Client: How can an antibody grip a surface where a bulky tryptophan sits among acidic and basic side chains? The target is acetolactate synthase from Enterovibrio, possibly a single domain of it.

Target: MSQSHTLLINADDKPELLERLLRIVRHRGFRLTSLDMHHSDNGNAVEITLAVQSDRPVSNLQTQLDKLWDVSRVRLLPQEQQ

Starting Fv: VH: EVQLQESGPSLVKPSQTLSLTCSVTGDSVTNQKWSWIRKFPGNKLEYMGYINTLGGTNYHPSLKSRISITRDTSKNQYYLQLNSVTTEDTATYYCASGSLDVWGAGTTVTVSS VL: DIVLTQSPATLSVTPGDSVSLSCRASQSVESGFHWYQQKSHESPRLLIKYISQSASGIPSRFSGSGSGTDFTLSINSVETEDFGMYFCQQRESSTPTFGGGTKLEIK

In silico complex, binder last:
Amino acid sequence: MSQSHTLLINADDKPELLERLLRIVRHRGFRLTSLDMHHSDNGNAVEITLAVQSDRPVSNLQTQLDKLWDVSRVRLLPQEQQ
Amino acid sequence: EVQLQESGPSLVKPSQTLSLTCSVTGDSVTNQKWSWIRKFPGNKLEYMGYINTLGGTNYHPSLKSRISITRDTSKNQYYLQLNSVTTEDTATYYCASGSLDVWGAGTTVTVSS
Amino acid sequence: DIVLTQSPATLSVTPGDSVSLSCRASQSVESGFHWYQQKSHESPRLLIKYISQSASGIPSRFSGSGSGTDFTLSINSVETEDFGMYFCQQRESSTPTFGGGTKLEIK
Repeated sequence: MSQSHTLLINADDKPELLERLLRIVRHRGFRLTSLDMHHSDNGNAVEITLAVQSDRPVSNLQTQLDKLWDVSRVRLLPQEQQ
Repeated sequence: EVQLQESGPSLVKPSQTLSLTCSVTGDSVTNQKWSWIRKFPGNKLEYMGYINTLGGTNYHPSLKSRISITRDTSKNQYYLQLNSVTTEDTATYYCASGSLDVWGAGTTVTVSS
Repeated sequence: DIVLTQSPATLSVTPGDSVSLSCRASQSVESGFHWYQQKSHESPRLLIKYISQSASGIPSRFSGSGSGTDFTLSINSVETEDFGMYFCQQRESSTPTFGGGTKLEIK
């Protein structure tokens, strides 16, 4: 059964950051269901809230995103079950 | 403000293990990636590796067999361990934030008999 | 690994001159390209990130440009505090690498 997960991602404000992040989401077999991105303090960093669905363990996605040089933190937010 | 400070021995004998500590202030050691970089005599810089927010590591391929980067959240420190050193490991060692915008002052380590 | 080749190795200038430092990559670098300054007895200082973005607190006389394999750090009107070593770096691949450096010295 597919499950929903929400990730909070902190990263440098890199021009191609979002494109690379979304490419990883797709290649790892996660379906994007919502995306929210805001610049943080002084415009040098971004905070991304990413909601995804998959049959696969979300830890696979977390590990791959946390390998990106521009990403400083990947946090799995508490999951609300239906 | 994030500040980083290296500590450890300045002299290590060949074949021994080099162990360095980076003390982090102004941020939690679990809140971002943290790096080790070294500068050889002759001004050559080498990126050694990092530890990420999940405790995972990534190492320069040439060092992978002898390097270890770890952390201690209770002390807010992270560590470099480099096994089986030779004189070619003589360098100034820096800890730095993952984006390399904050660096420690560096500590010079000489590997000599 | 992506090899970065900096040129010239040494650049002798008079304060007030405008200069360009070159860095060439062995493979294309999309955006993960950075510049550092290191003065004697100091740690490296990030100047320019992601090709052309100034790091916090960096004077506007420093600028970066380039694409593909060719990258440039420009210093408009060199000041006496600018003398020292300059390193390029890529973090495009999983193995970050630095250039060999350019020494900026007084003529």

Consultant: It must accommodate both the ring and the charges. Initially, heavy-chain (HC) Y47 and Y50 and light-chain (LC) R91 and P96 surround target W69. Numbering is sequential along each chain. Every structure and outcome here is computed, not measured.

Client: HC Q32 in CDR-H1 grazes target S72, and HC L54 in CDR-H2 rests against target Q62 and D66. Would Q32→Y with L54→E be worth keeping?

Consultant: No, predicted binding declines. No reliable pose emerges, though glutamate might repel target D66.

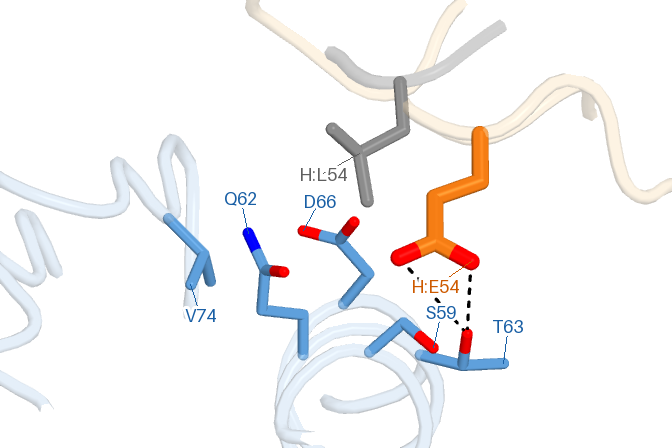
HC L54→E near target Q62 and D66, with the old side chain gray, the new one orange and target residues blue. Dashes in these pictures mark polar contacts in a single prediction; the discussion ignores those that don't recur across predictions.

Client: LC Y50 in CDR-L2 hydrogen-bonds to target D12 and D70 and touches K14 and P15; LC P96 in CDR-L3 meets target W69. Should I expect Y50→E with P96→Y to boost binding?

Consultant: No, expect a decline. The pose is uncertain, but an acid beside two aspartates is plausibly unfavorable.

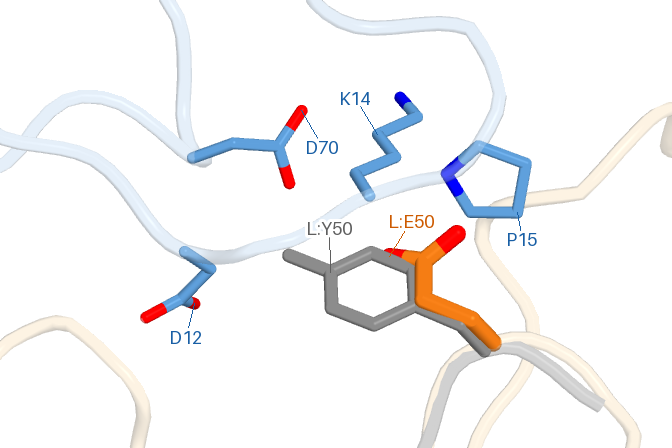
LC Y50→E, overlaid on the earlier pose, near target D12 and D70.

Client: Characterise HC L54→N with LC Y50→D, replacing those same leucine and tyrosine contacts.

Consultant: Impaired binding is predicted, without a dependable pose. Both shorter side chains may sacrifice packing, and aspartate could add repulsion.

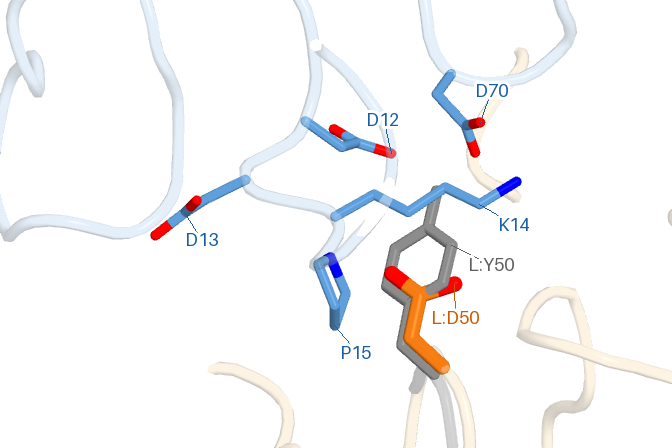
LC Y50→D, overlaid on the earlier pose, near target D12, K14 and D70.

Client: Would HC L54→Q, beside target Q62 and D66, be worth adopting with LC R91→F, where CDR-L3 touches target W69?

Consultant: No, modelled binding declines. The arrangement is too uncertain to explain why.

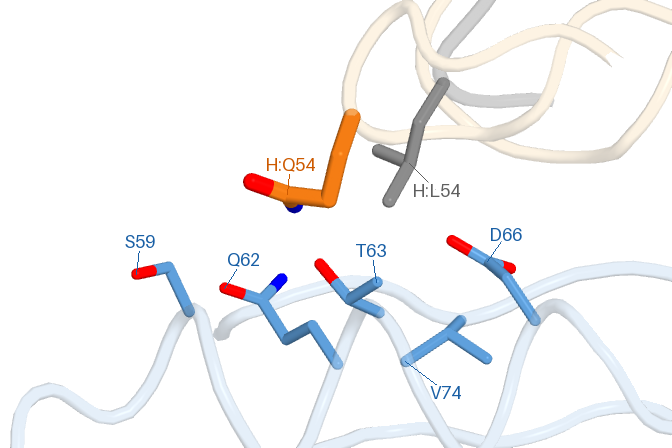
HC L54→Q near target Q62 and D66.

Client: HC S99 in CDR-H3 brushes target D12, and LC framework K49 brushes target N44. Should S99→Y with K49→S boost binding?

Consultant: No, expect a decline. No trustworthy pose results, and those faint original contacts offer little explanation.

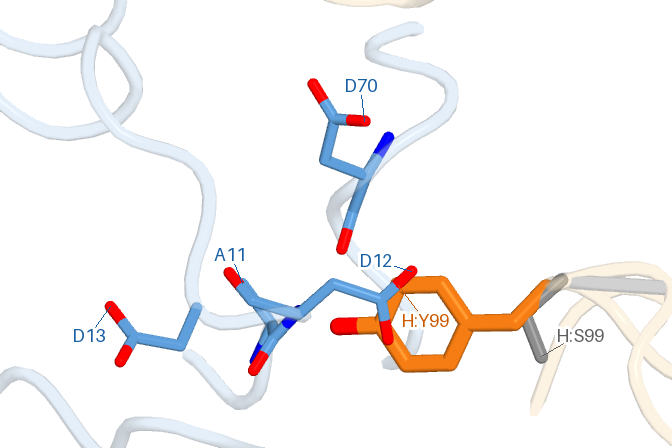
HC S99→Y, overlaid on the earlier pose, near target D12 and D70.

Client: HC Y50 in CDR-H2 hydrogen-bonds to the target K67 backbone and, like LC R91, lies against target W69. Characterise HC Y50→N with LC R91→S.

Consultant: Greatly improved binding is predicted, making this variant the incumbent. HC N50 makes no steady contact, while LC S91 still touches target W69 and HC L100 joins it. The backbones of HC T53 and LC S31 gain hydrogen bonds to target D66 and E16 respectively. HC N52 loses its bond to target D66, and HC T53 leaves target R73. Smaller side chains may let the tryptophan settle better, though neither change can be credited alone.

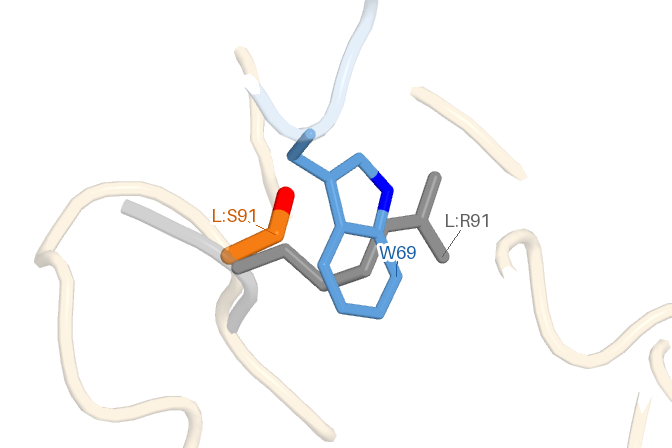
LC R91→S beside target W69.

Client: LC S91 and P96 both now flank target W69. Would S91→N with P96→D be worth keeping?

Consultant: No, predicted binding falls sharply, with no reliable pose. Burying a carboxylate against the ring may be costly.

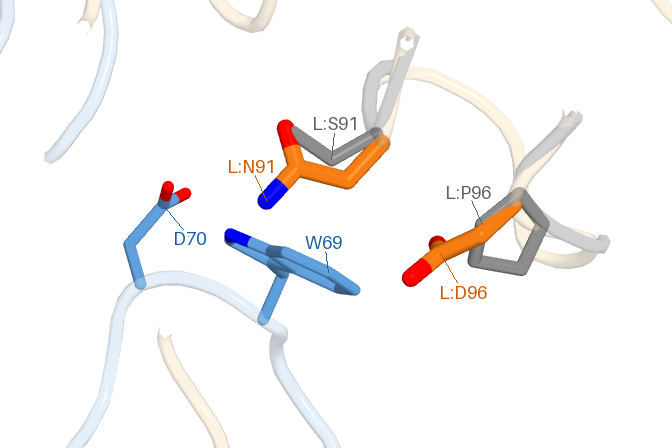
LC S91→N and P96→D, overlaid on the earlier pose, near target W69 and D70.

Client: HC T53 in CDR-H2 hydrogen-bonds to target D66 through backbone and side chain; LC S93 in CDR-L3 now has no steady partner. Should I expect a boost from T53→S with S93→T?

Consultant: Yes, a boost is predicted, and both changes enter the incumbent. HC S53 keeps those bonds and touches target R73, while LC T93 stays unengaged. HC K33 reaches target W69, and LC Q53 bonds to the target D13 backbone. The fit may shift subtly, but the two changes aren't separated.

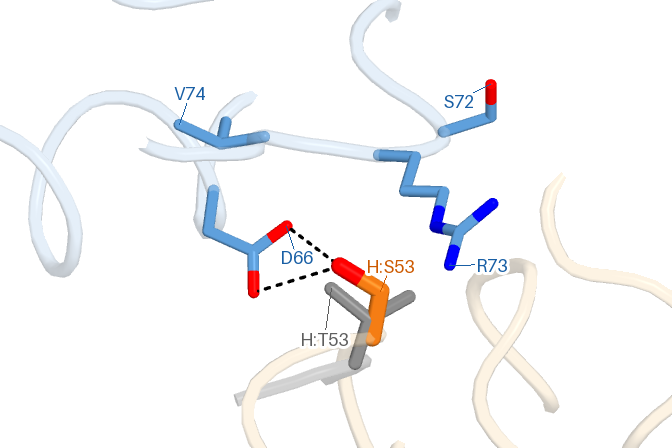
HC T53→S near target D66 and R73.

Client: Characterise reverting HC S53→T, at target D66 and R73, together with LC E30→S. That CDR-L1 glutamate forms a salt bridge with target R20 but lies against like-charged E16.

Consultant: Severely impaired binding is predicted. HC T53 retains serine's contacts, even target R73. LC S30 trades the salt bridge for a hydrogen bond to target E16. LC S31 gains a bond to target K14 but loses its backbone bond to E16, and HC K33 leaves target W69. The lost bridge may outweigh any relief from repulsion.

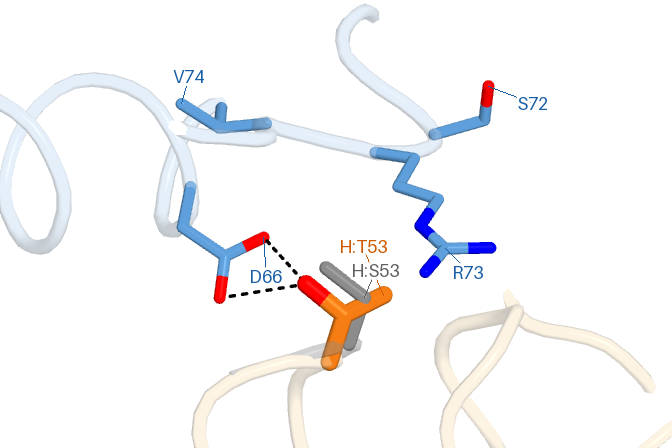
HC S53→T near target D66 and R73.

Client: HC G98 in CDR-H3 skims target W69, while LC E92 in CDR-L3 pairs with target R20 near E16. Would G98→I with E92→Q be worth adopting?

Consultant: No, computed binding declines steeply. HC I98 contacts target W69 as HC L100 lets go, and LC Q92 offers target R20 only a hydrogen bond. New bonds from HC S53 to the target V74 backbone and LC S91 to target W69 apparently don't compensate. Lost charge pairing or altered packing could be responsible.

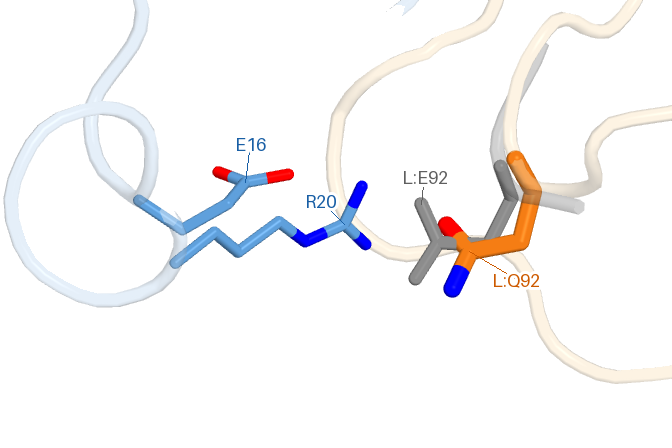
LC E92→Q near target E16 and R20.

Client: HC S99 grazes target D12 and W69; LC Y50 still bonds to target D12 and D70. Should S99→E with Y50→F boost binding?

Consultant: No, expect a large decline. The pose is unresolved, but phenylalanine lacks the bonding hydroxyl, and glutamate may repel those aspartates.

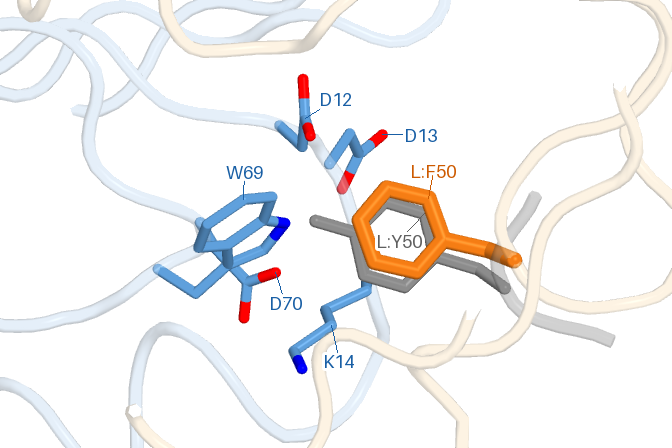
LC Y50→F near target D12 and D70.

Client: Characterise LC E30→Y with LC S91→M, replacing partners of target R20 and W69 respectively.

Consultant: Strongly impaired binding is predicted, with no dependable pose. Tyrosine cannot supply the salt bridge, and methionine might crowd the tryptophan.

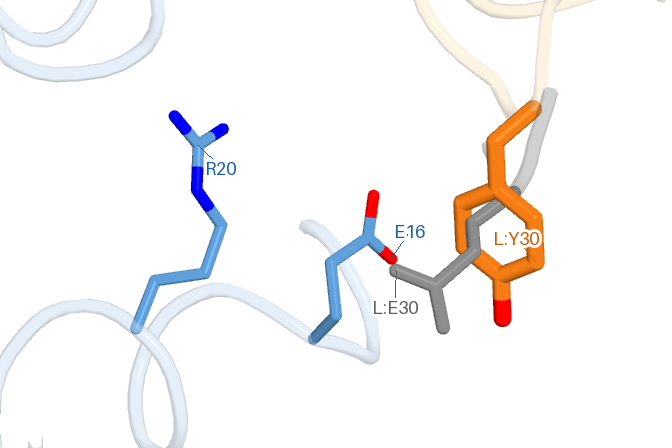
LC E30→Y near target E16 and R20.

Client: Next to LC E30 and its salt bridge, LC S31 bonds to target E16 through backbone and hydroxyl. Would E30→W with S31→T be worth keeping?

Consultant: No, predicted binding declines. LC T31 preserves those bonds and touches target P15 and E16. LC W30 leans on target E16 but loses R20, suggesting that extra packing doesn't replace the charge pair.

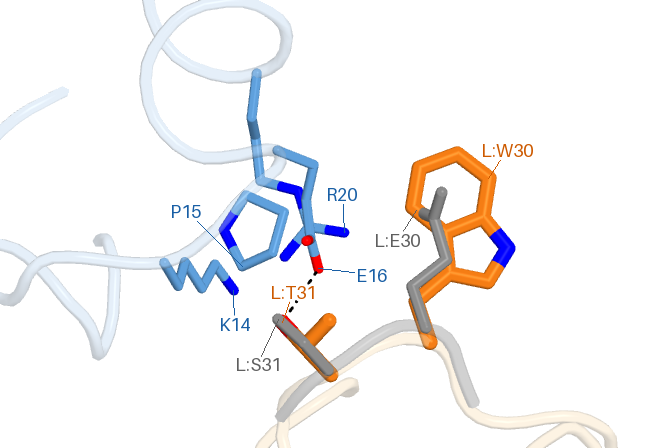
LC E30→W and S31→T near target P15, E16 and R20.

Client: At those same partners of target R20 and E16, should I expect a boost from LC E30→S with S31→G?

Consultant: No, expect a steep decline. Both new residues merely brush target E16, with glycine also grazing target K14. Losing the bridge and hydrogen bonds together probably loosens this loop's hold.

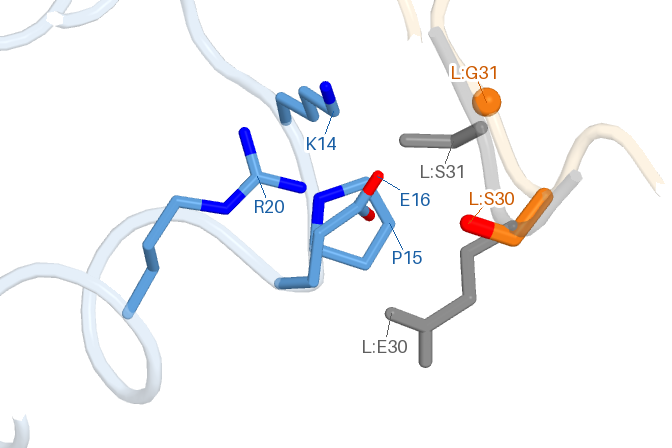
LC E30→S and S31→G near target K14, E16 and R20.

Client: Characterise HC S99→W with LC Y50→I, replacing the lightly engaged serine and the tyrosine bonded to target D12 and D70.

Consultant: Impaired binding is predicted. HC W99 spreads across target A11, D12, W69, D70 and S72, bonding to the W69 backbone, and LC K49 gains a salt bridge to target D12. LC I50, however, touches only target K14. The gains seemingly fail to offset losing tyrosine.

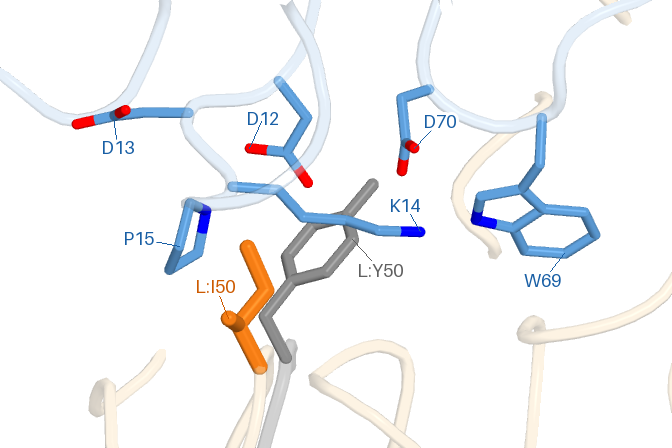
LC Y50→I near target D12, K14 and D70.

Client: Which design comes out best overall?

Consultant: The incumbent carrying HC Y50→N and T53→S with LC R91→S and S93→T. It is predicted to bind far better than the start, with a confidently modelled interface.

Its sequence: VH: EVQLQESGPSLVKPSQTLSLTCSVTGDSVTNQKWSWIRKFPGNKLEYMGNINSLGGTNYHPSLKSRISITRDTSKNQYYLQLNSVTTEDTATYYCASGSLDVWGAGTTVTVSS VL: DIVLTQSPATLSVTPGDSVSLSCRASQSVESGFHWYQQKSHESPRLLIKYISQSASGIPSRFSGSGSGTDFTLSINSVETEDFGMYFCQQSETSTPTFGGGTKLEIK

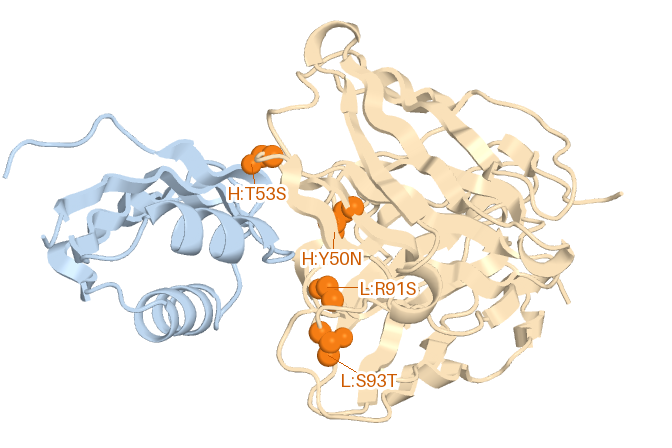
The whole final complex, with the target pale blue, the binder pale orange and side chains differing from the start as orange spheres.

Client: So what does this target want from a binder?

Consultant: The predictions favor room around target W69: smaller residues at HC 50 and LC 91, with packing from HC Y47 and L100 and LC Q89 and P96. HC K33 bonds to the backbone of target D66, L68 and V71, while small, polar HC S53 and hydrophobic HC L54 engage target D66.

They also favor tyrosine at LC 50 for target D12 and D70, a hydroxyl at LC 31 for target E16, and glutamates at LC 30 and 92 for target R20. Because the changes come in pairs, these individual preferences remain inferences. On that basis, avoid adding acids near the target's aspartates, crowding its tryptophan, or trading salt bridges for bulk.